Substitutions in a minibinder against a bacterial biotin ligase

The target is biotin--[biotin carboxyl-carrier protein] ligase from Alphaproteobacteria, an enzyme that attaches biotin to a carrier protein. The site consists mostly of loops, with a short strand and part of a helix.

Target sequence: MIEAGPRFEVVALGSVGSTNDEAHALARQGAADRTAVTAEEQLGGRGRRGRAWASPPGNLYLSAILRPSCPAGQAAQLSFIAALAVRDLVRRFLPDSVPVAVKWPNDVLVDGLKISGILLETGPVSGGDVEYVILGMGINLAHYPTDSERPATSLAAQGADPGVLAARDTLLQALGHWDSQWRTQGFPAIREAWLRDAIGLGAPIQVRLPDSTLEGVFADLDGDGALLLQQPDGRRRITAGDVFLAR

Starting binder, 64 residues: MKYFVIYYKKGMSRKEIDKKVQKVKEAFKGEEIKIFASSYKDEESKKKEKKYWKKYLEELEKRR

Backbone model:
């Protein structure tokens, strides 16, 4: 069991457009650091780059409001703590024999299959710092999409049925732990933990960008969370994209 | 866009679920469809999952 971090205040909702939108509204109204917004379903759930996140009841939909008092670039590192928290959640309920990995930048894979979506959004910048961060997470518990670009799974498909509330509480405990580590020790501790379970580290990968695809070896994660891609003519820093294993 | 839900009993292999998905894809070839896999453990939970999915999909259509 991970040592518990600070507790989250939970705002549990029924049917919403998206928990990120609800969290933004609460944050603008002054909701405290470490407030978690959950919903039973989302009718307008979203993922990265405008993709829809289908959200019927049975999965976990949660957005954490965080107030880290840092620039937007540093706040982007919080997506790594979300990935670590989801990793810890799924490991809590699956046998040790089931492989769990993280894929840059923020995917969590169970037996090679995507189990979650993570969407970080920031509030306004004031004095160089973000006023808040909304850290959105959708975790597949009871159901998963079968026709997604990336093959997906759920905890149920892997044989586990913790229920939404137990999954929520486990996720928030893990998130509190990693948020506390990030605030006290900075990104180096997060980077070290993330790399331990990173898929593709040291191996050939492809990174798909909006207008191109890059190939190289996944050499390292930079000090700020950028992917370092080794190519014949040098090492390239990549700040956003989709990673695929070569072959 | 048409939505389909494959309801499968817990313990069904991924291969078996994928076969069911392929049958839906073939039956509706040429149409825009989305297919989800939703687990159940007994007939009561299957009814519950079907009710949740029906309500959710109806609400999505209204928000169109």
């Amino acid at each position: 069991m991970i040592e518990a971090g600070p507790r989250f205040e939970v705002v549990a909702l029924g049917s919403v457009g998206s928990t990120n939108d609800e969290a933004h509204a609460l944050a603008r109204q002054g909701a405290a650091d470490r407030t978690a917004v959950t919903a039973e379903e989302q009718l307008g759930g979203r993922g990265r780059r405008g993709r829809a996140w289908a959200s019927p009841p049975g999965n976990l939909y949660l957005s954490a409001i965080l107030r880290p008092s840092c620039p937007a670039g540093q706040a982007a590192q919080l997506s790594f703590i979300a990935a670590l928290a989801v990793r810890d959640l799924v490991r809590r309920f699956l046998p040790d024999s089931v492989p769990v990995a993280v894929k840059w930048p923020n995917d969590v894979l169970v037996d090679g299959l995507k189990i979650s979506g993570i969407l970080l959004e920031t509030g306004p910048v004031s004095g160089g710092d973000v006023e808040y961060v909304i850290l959105g997470m959708g975790i597949n518990l009871a159901h998963y999409p079968t026709d997604s670009e990336r093959p997906a799974t759920s905890l149920a498909a892997q044989g586990a049925d913790p229920g939404v509330l137990a999954a929520r509480d486990t996720l928030l405990q893990a998130l509190g732990h990693w948020d506390s580590q990030w605030r006290t020790q900075g990104f180096p501790a997060i980077r070290e933990a993330w790399l331990r379970d990173a898929i593709g580290l040291g191996a050939p990968i492809q990174v798909r960008l909006p207008d191109s695809t890059l190939e190289g070896v996944f050499a390292d994660l930079d000090g700020d969370g950028a992917l370092l891609l080794q190519q014949p003519d040098g090492r390239r820093r990549i700040t956003a994209g989709d990673v695929f294993l070569a072959r | 866009m048409k939505y389909f839900v494959i309801y499968y009993k817990k313990g069904m292999s991924r291969k078996e679920i994928d076969k069911k998905v392929q049958k839906v894809k073939e039956a509706f070839k040429g149409e825009e469809i989305k297919i989800f896999a939703s687990s159940y453990k007994d007939e009561e939970s299957k009814k519950k999952e079907k009710k949740y999915w029906k309500k959710y999909l109806e609400e999505l259509e209204k928000r169109r």

The binder's second strand pairs with target residues Ala142 to Thr146, and its second helix lies across the target's Leu43, Pro56 and Pro57. All structures and outcomes here are computed predictions, not laboratory measurements. Substitutions are always in the binder, and each design is built from and compared with the best so far, called the reference.

Are K34R, A37M and Y56R favourable together? On the binder's strand, Lys34 grazes target Asp147 and Ala37 pairs with Tyr144. Its helix residue Tyr56 rests on target Leu43, Ser55 and Pro56 and hydrogen-bonds to the Gln42 and Ser55 backbones.

No, the prediction is unfavourable. Arg34 gains a salt bridge to Asp147 and Met37 keeps the pairing, but the pose shifts and Arg56 only brushes the target's Leu43 and Trp53. Losing the aromatic ring probably outweighs the new bridge.

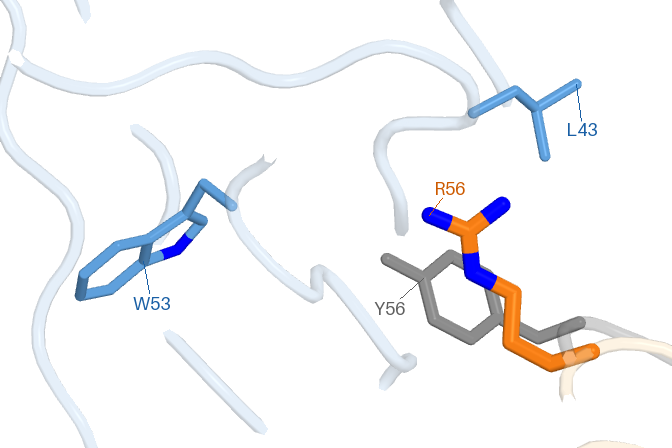
Y56R near target Leu43 and Trp53, with the old binder laid onto the new pose (old side chain gray, new orange, target residues blue). Each close-up shows one of several predicted models, with close polar atoms joined by dashes; the text counts only contacts that most of the models share.

Imagine a design differing only by S38N and E59P, where Ser38 skims target Ala142 and His143 and Glu59 leans on Leu43. How would its computed affinity compare?

Predicted affinity is far lower, and no reliable pose emerges. Proline lacks a backbone amide hydrogen and may disrupt the second helix.

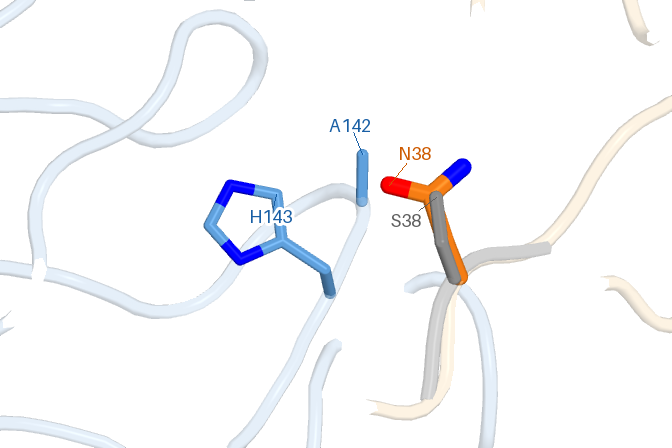
S38N beside target Ala142 and His143.

Is the target predicted to be bound less tightly after K10H and R63H? The loop residue Lys10 forms a salt bridge with target Asp161, and Arg63, late in the second helix, touches Leu43.

Yes, less tightly, as modelled. His10 meets target Ala156 and Gly159, while His63 hardly reaches Leu43. Binder Lys41 takes over the bridge to Asp161, so weaker packing on Leu43 may be the greater cost.

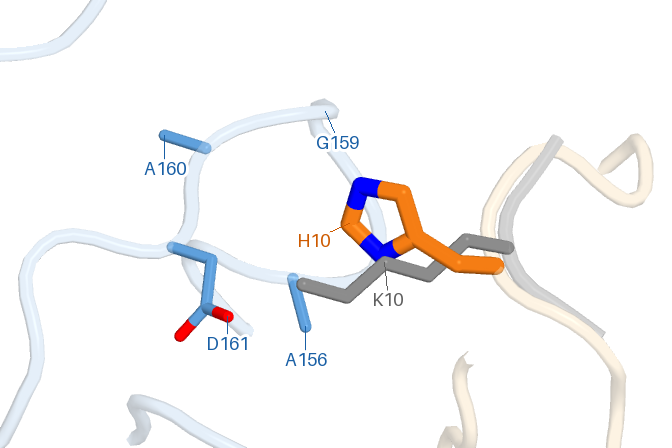
K10H with target Ala156, Gly159, Ala160 and Asp161.

Would F36L with Y56L be expected to favour binding? The strand's Phe36 lies against target Ala54 and Pro145, while Tyr56 covers Leu43, Ser55 and Pro56.

No, the pair is predicted to be strongly unfavourable. The binder cannot be placed with confidence, perhaps because leucines cover less surface than the rings they replace.

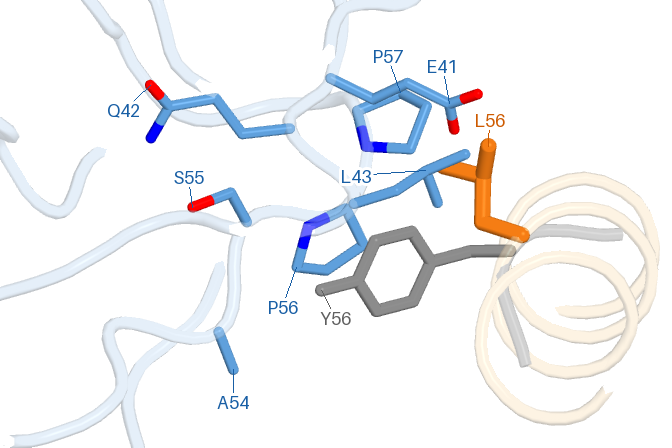
Y56L laid onto the earlier pose, with target Glu41 to Leu43 and Ala54 to Pro57.

Suppose K10L replaces the lysine bridging to target Asp161, and A37R the alanine against target Tyr144. What happens to predicted affinity?

Computed affinity falls sharply. Without a dependable pose the cause is uncertain, though arginine may be too bulky beside Tyr144.

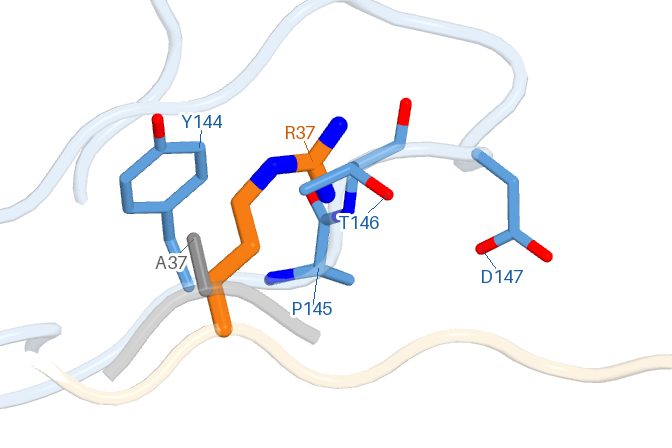
A37R laid onto the earlier pose, with target Tyr144 to Asp147.

Does modelled binding weaken with I35T, Y56F and E59I? Ile35 pairs with the backbone of target Thr146, Tyr56 bonds to Gln42 and Ser55, and both Tyr56 and Glu59 touch Leu43.

Yes, it is predicted to weaken. Thr35 adds hydrogen bonds to Thr146 and Asp147, and Ile59 still touches Leu43, but Phe56 trades the tyrosine's contacts for target Ala54. Binder Leu60 and Arg63 leave Leu43, and binder Trp53 leaves His143, suggesting a less well seated helix.

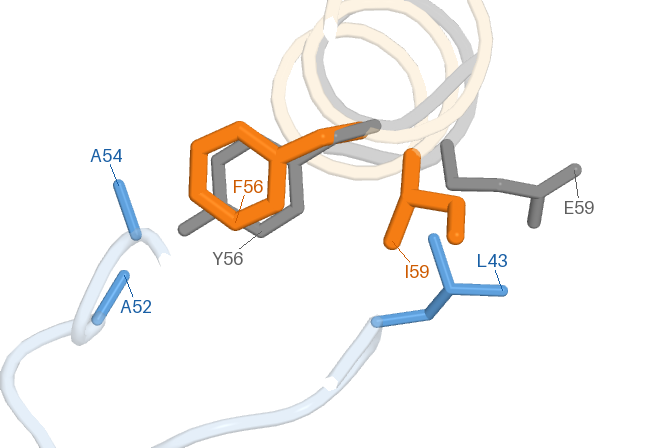
Y56F and E59I with target Leu43, Ala52 and Ala54, the old binder laid onto the new pose.

Is it favourable to combine R14V, I35L and F36L? Arg14, in the first helix, lies against target Leu113 and Tyr144 and bonds to the Ala152 backbone. Ile35 pairs with target Thr146, and Phe36 meets Ala54 and Pro145.

No, the prediction is much worse, with no trustworthy pose. Valine lacks arginine's reach, and F36L again removes a ring, so either could contribute.

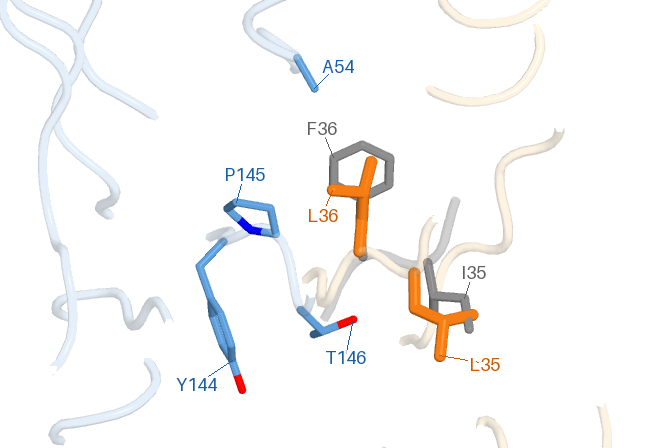
I35L and F36L with target Ala54 and Tyr144 to Thr146.

Picture the reference with R14M and E59P, replacing the arginine at target Leu113, Tyr144 and Ala152 and the glutamate at Leu43. Where would computed affinity stand?

It is expected to be far lower, and the pose is unresolved. Proline is again a suspect, although methionine also gives up arginine's hydrogen-bonding group.

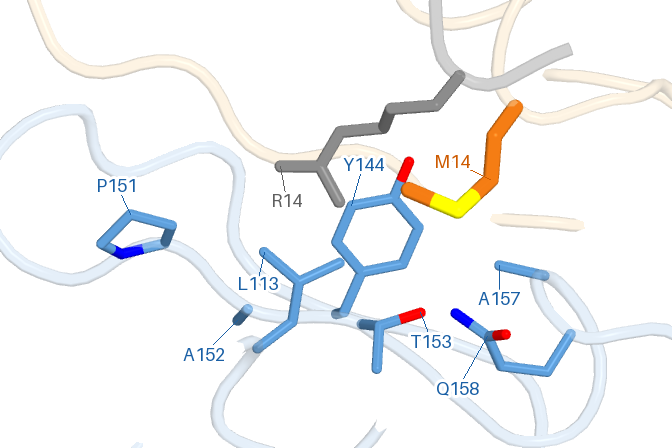
R14M among target residues including Leu113, Tyr144 and Ala152.

Are Y56I and E59Y predicted to loosen binding? Both original helix residues touch target Leu43, and Tyr56 also reaches Gln42, Ser55 and Pro56.

Yes, modelled binding is far looser. No convincing pose shows why, but branched isoleucine seems a poor stand-in for a flat ring.

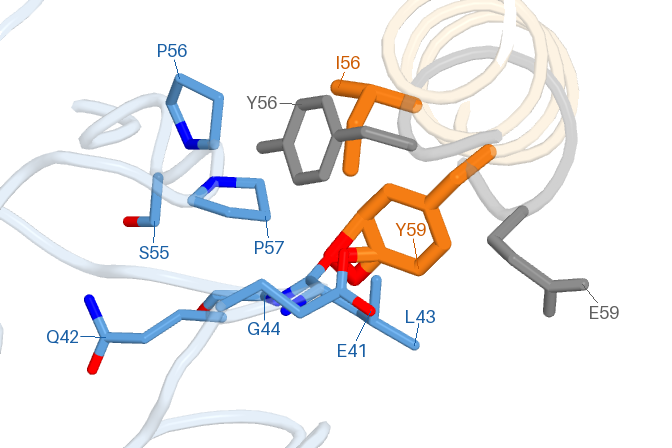
Y56I and E59Y with target Glu41 to Gly44 and Ser55 to Pro57.

Do K10E and A37I help, given that Lys10 bridges to target Asp161 and Ala37 sits against target Tyr144?

No, they are computed to be unfavourable. Glu10 makes only glancing contact and plausibly repels Asp161. Ile37 keeps the pairing and reaches Thr146, but binder Arg14 loses its packing on Tyr144, possibly through crowding.

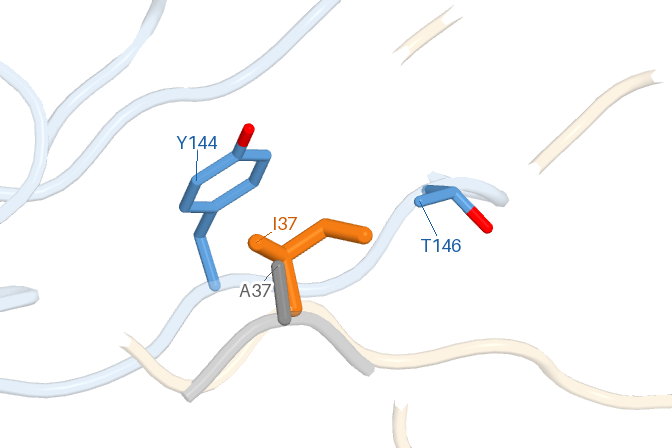
A37I with target Tyr144 and Thr146.

Consider a design with only Y56F and R63E. Tyr56 bonds to the target's Gln42 and Ser55 backbones, and Arg63 rests on Leu43. How does modelled affinity compare?

Predicted affinity is much lower. Phe56 retains the packing without the hydrogen bonds, Glu63 scarcely meets Leu43, and binder Ser39 loses its backbone pairing with target Ala142. These losses may add up, and neither substitution can be blamed alone.

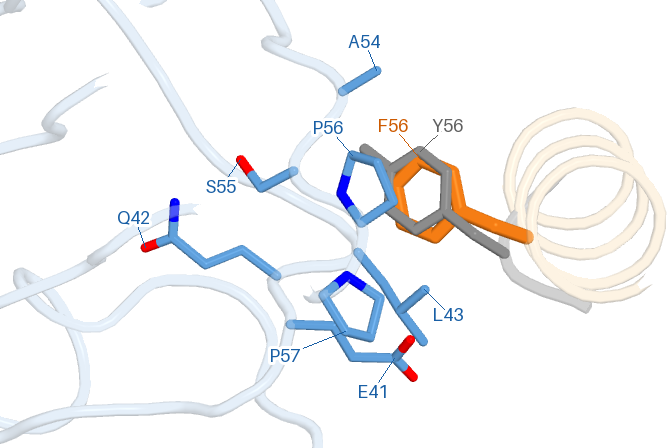
Y56F with target Glu41 to Leu43 and Ala54 to Pro57.

Is the target expected to be held less tightly after F36W and S38Q? Phe36 contacts target Ala54 and Pro145, while Ser38 just brushes Ala142 and His143.

No, more tightly in the prediction, and this design becomes the reference. Trp36 keeps the old contacts and adds Tyr144, and Gln38 settles against His143, although binder Leu60 leaves Leu43. The larger side chains probably fill space along the paired strand.

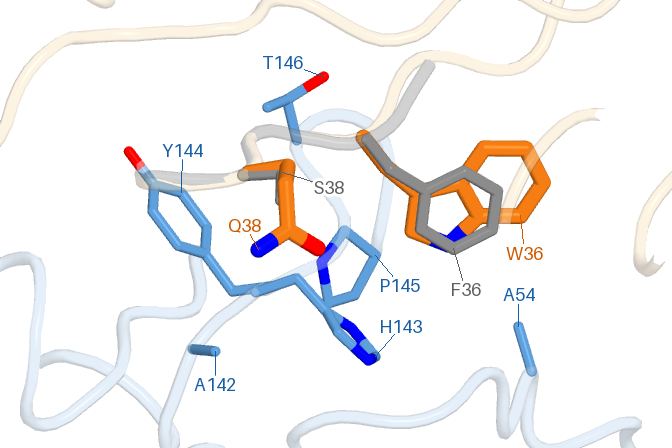
F36W and S38Q with target Ala54 and Ala142 to Thr146.

Are Q38R, S39I and E49Y favourable additions? Gln38 lies on target His143, Ser39 hydrogen-bonds to the Ala142 backbone, and the helix residue Glu49 has no steady partner on the target.

No, they are predicted to be unfavourable. Arg38 bonds to target Pro57 and His143, Ile39 touches Ala142 and Ala156, and Tyr49 covers Pro56 and His143. These gains do not explain the result, but losing serine's side-chain bond and binder Trp53's contact with His143 might.

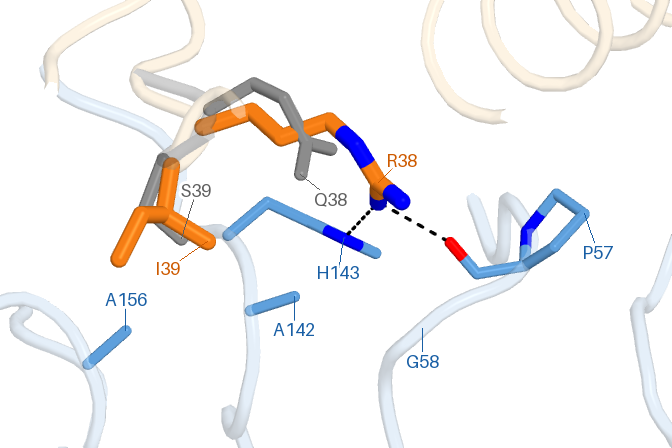
Q38R and S39I with target Pro57, Gly58, Ala142, His143 and Ala156.

Imagine the reference with K10F, Y52E and Y56F. Lys10 bridges to target Asp161, the helix residue Tyr52 rests on Pro57, and Tyr56 bonds to Gln42 and Ser55 while covering Leu43 and Ala54 to Pro56. How would predicted affinity change?

Computed affinity is higher, making this the new reference. Phe10 spreads over target Ala156 and Gly159 to Asp161, and binder Lys41 also meets Asp161. Glu52 hardly touches Pro57, but Phe56 now reaches it. The broader loop packing may compensate for the lost polar contacts, though no substitution is tested alone.

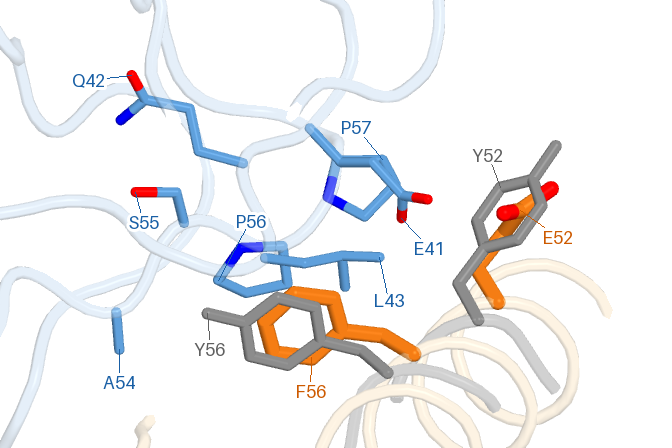
Y56F and Y52E with target Glu41 to Leu43 and Ala54 to Pro57.

Will modelled binding be less tight with A37M and E52D, where Ala37 pairs with target Tyr144 and Glu52 grazes Pro57?

Yes, it is expected to be less tight. Asp52 makes no lasting contact. Met37 adds packing on Thr146, but binder Arg14 loses its hold on Tyr144 and Ala152, as in the earlier A37M design. A long side chain here probably displaces the arginine.

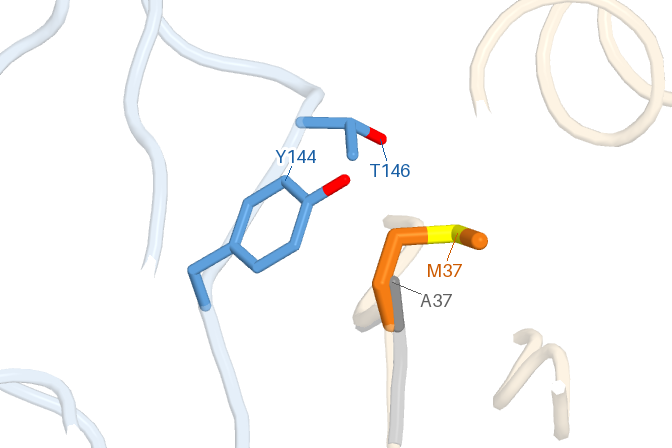
A37M with target Tyr144 and Thr146.

The best design overall carries K10F, F36W, S38Q, Y52E and Y56F. It is predicted to bind far better than the start, with a confidently modelled interface.

Final sequence: MKYFVIYYKFGMSRKEIDKKVQKVKEAFKGEEIKIWAQSYKDEESKKKEKKEWKKFLEELEKRR

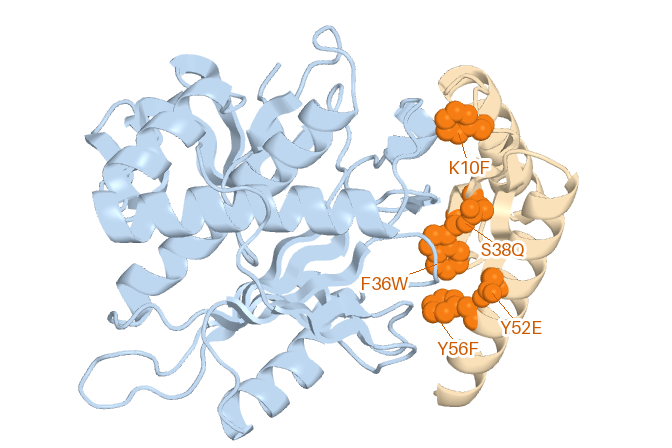
The final complex, with the target pale blue, the binder pale orange and side chains that differ from the start as orange spheres.

The predictions favour a binder whose positions 35, 37 and 39 pair through the backbone with target Thr146, Tyr144 and Ala142. Because substitutions always come in groups, the side-chain preferences are inferences. Along that strand they point to a large aromatic at 36, small alanine at 37, glutamine at 38 and serine at 39, with Arg14 reaching from the first helix to target Tyr144 and Ala152.

On either side, they favour phenylalanine at binder position 10, with Lys41 bridging to target Asp161, and an aromatic ring at 56 over target Leu43 and Pro56. Phenylalanine serves at 56 in the best design but also appears in poorer ones, so its surroundings seem to matter. Binder Trp53 is best kept against His143, and Glu59 and Arg63 against Leu43. The predictions disfavour leucine at 36, bulk at 37, a nonaromatic residue at 56, proline at 59, and new contacts gained at the expense of those made by binder Arg14 or Trp53.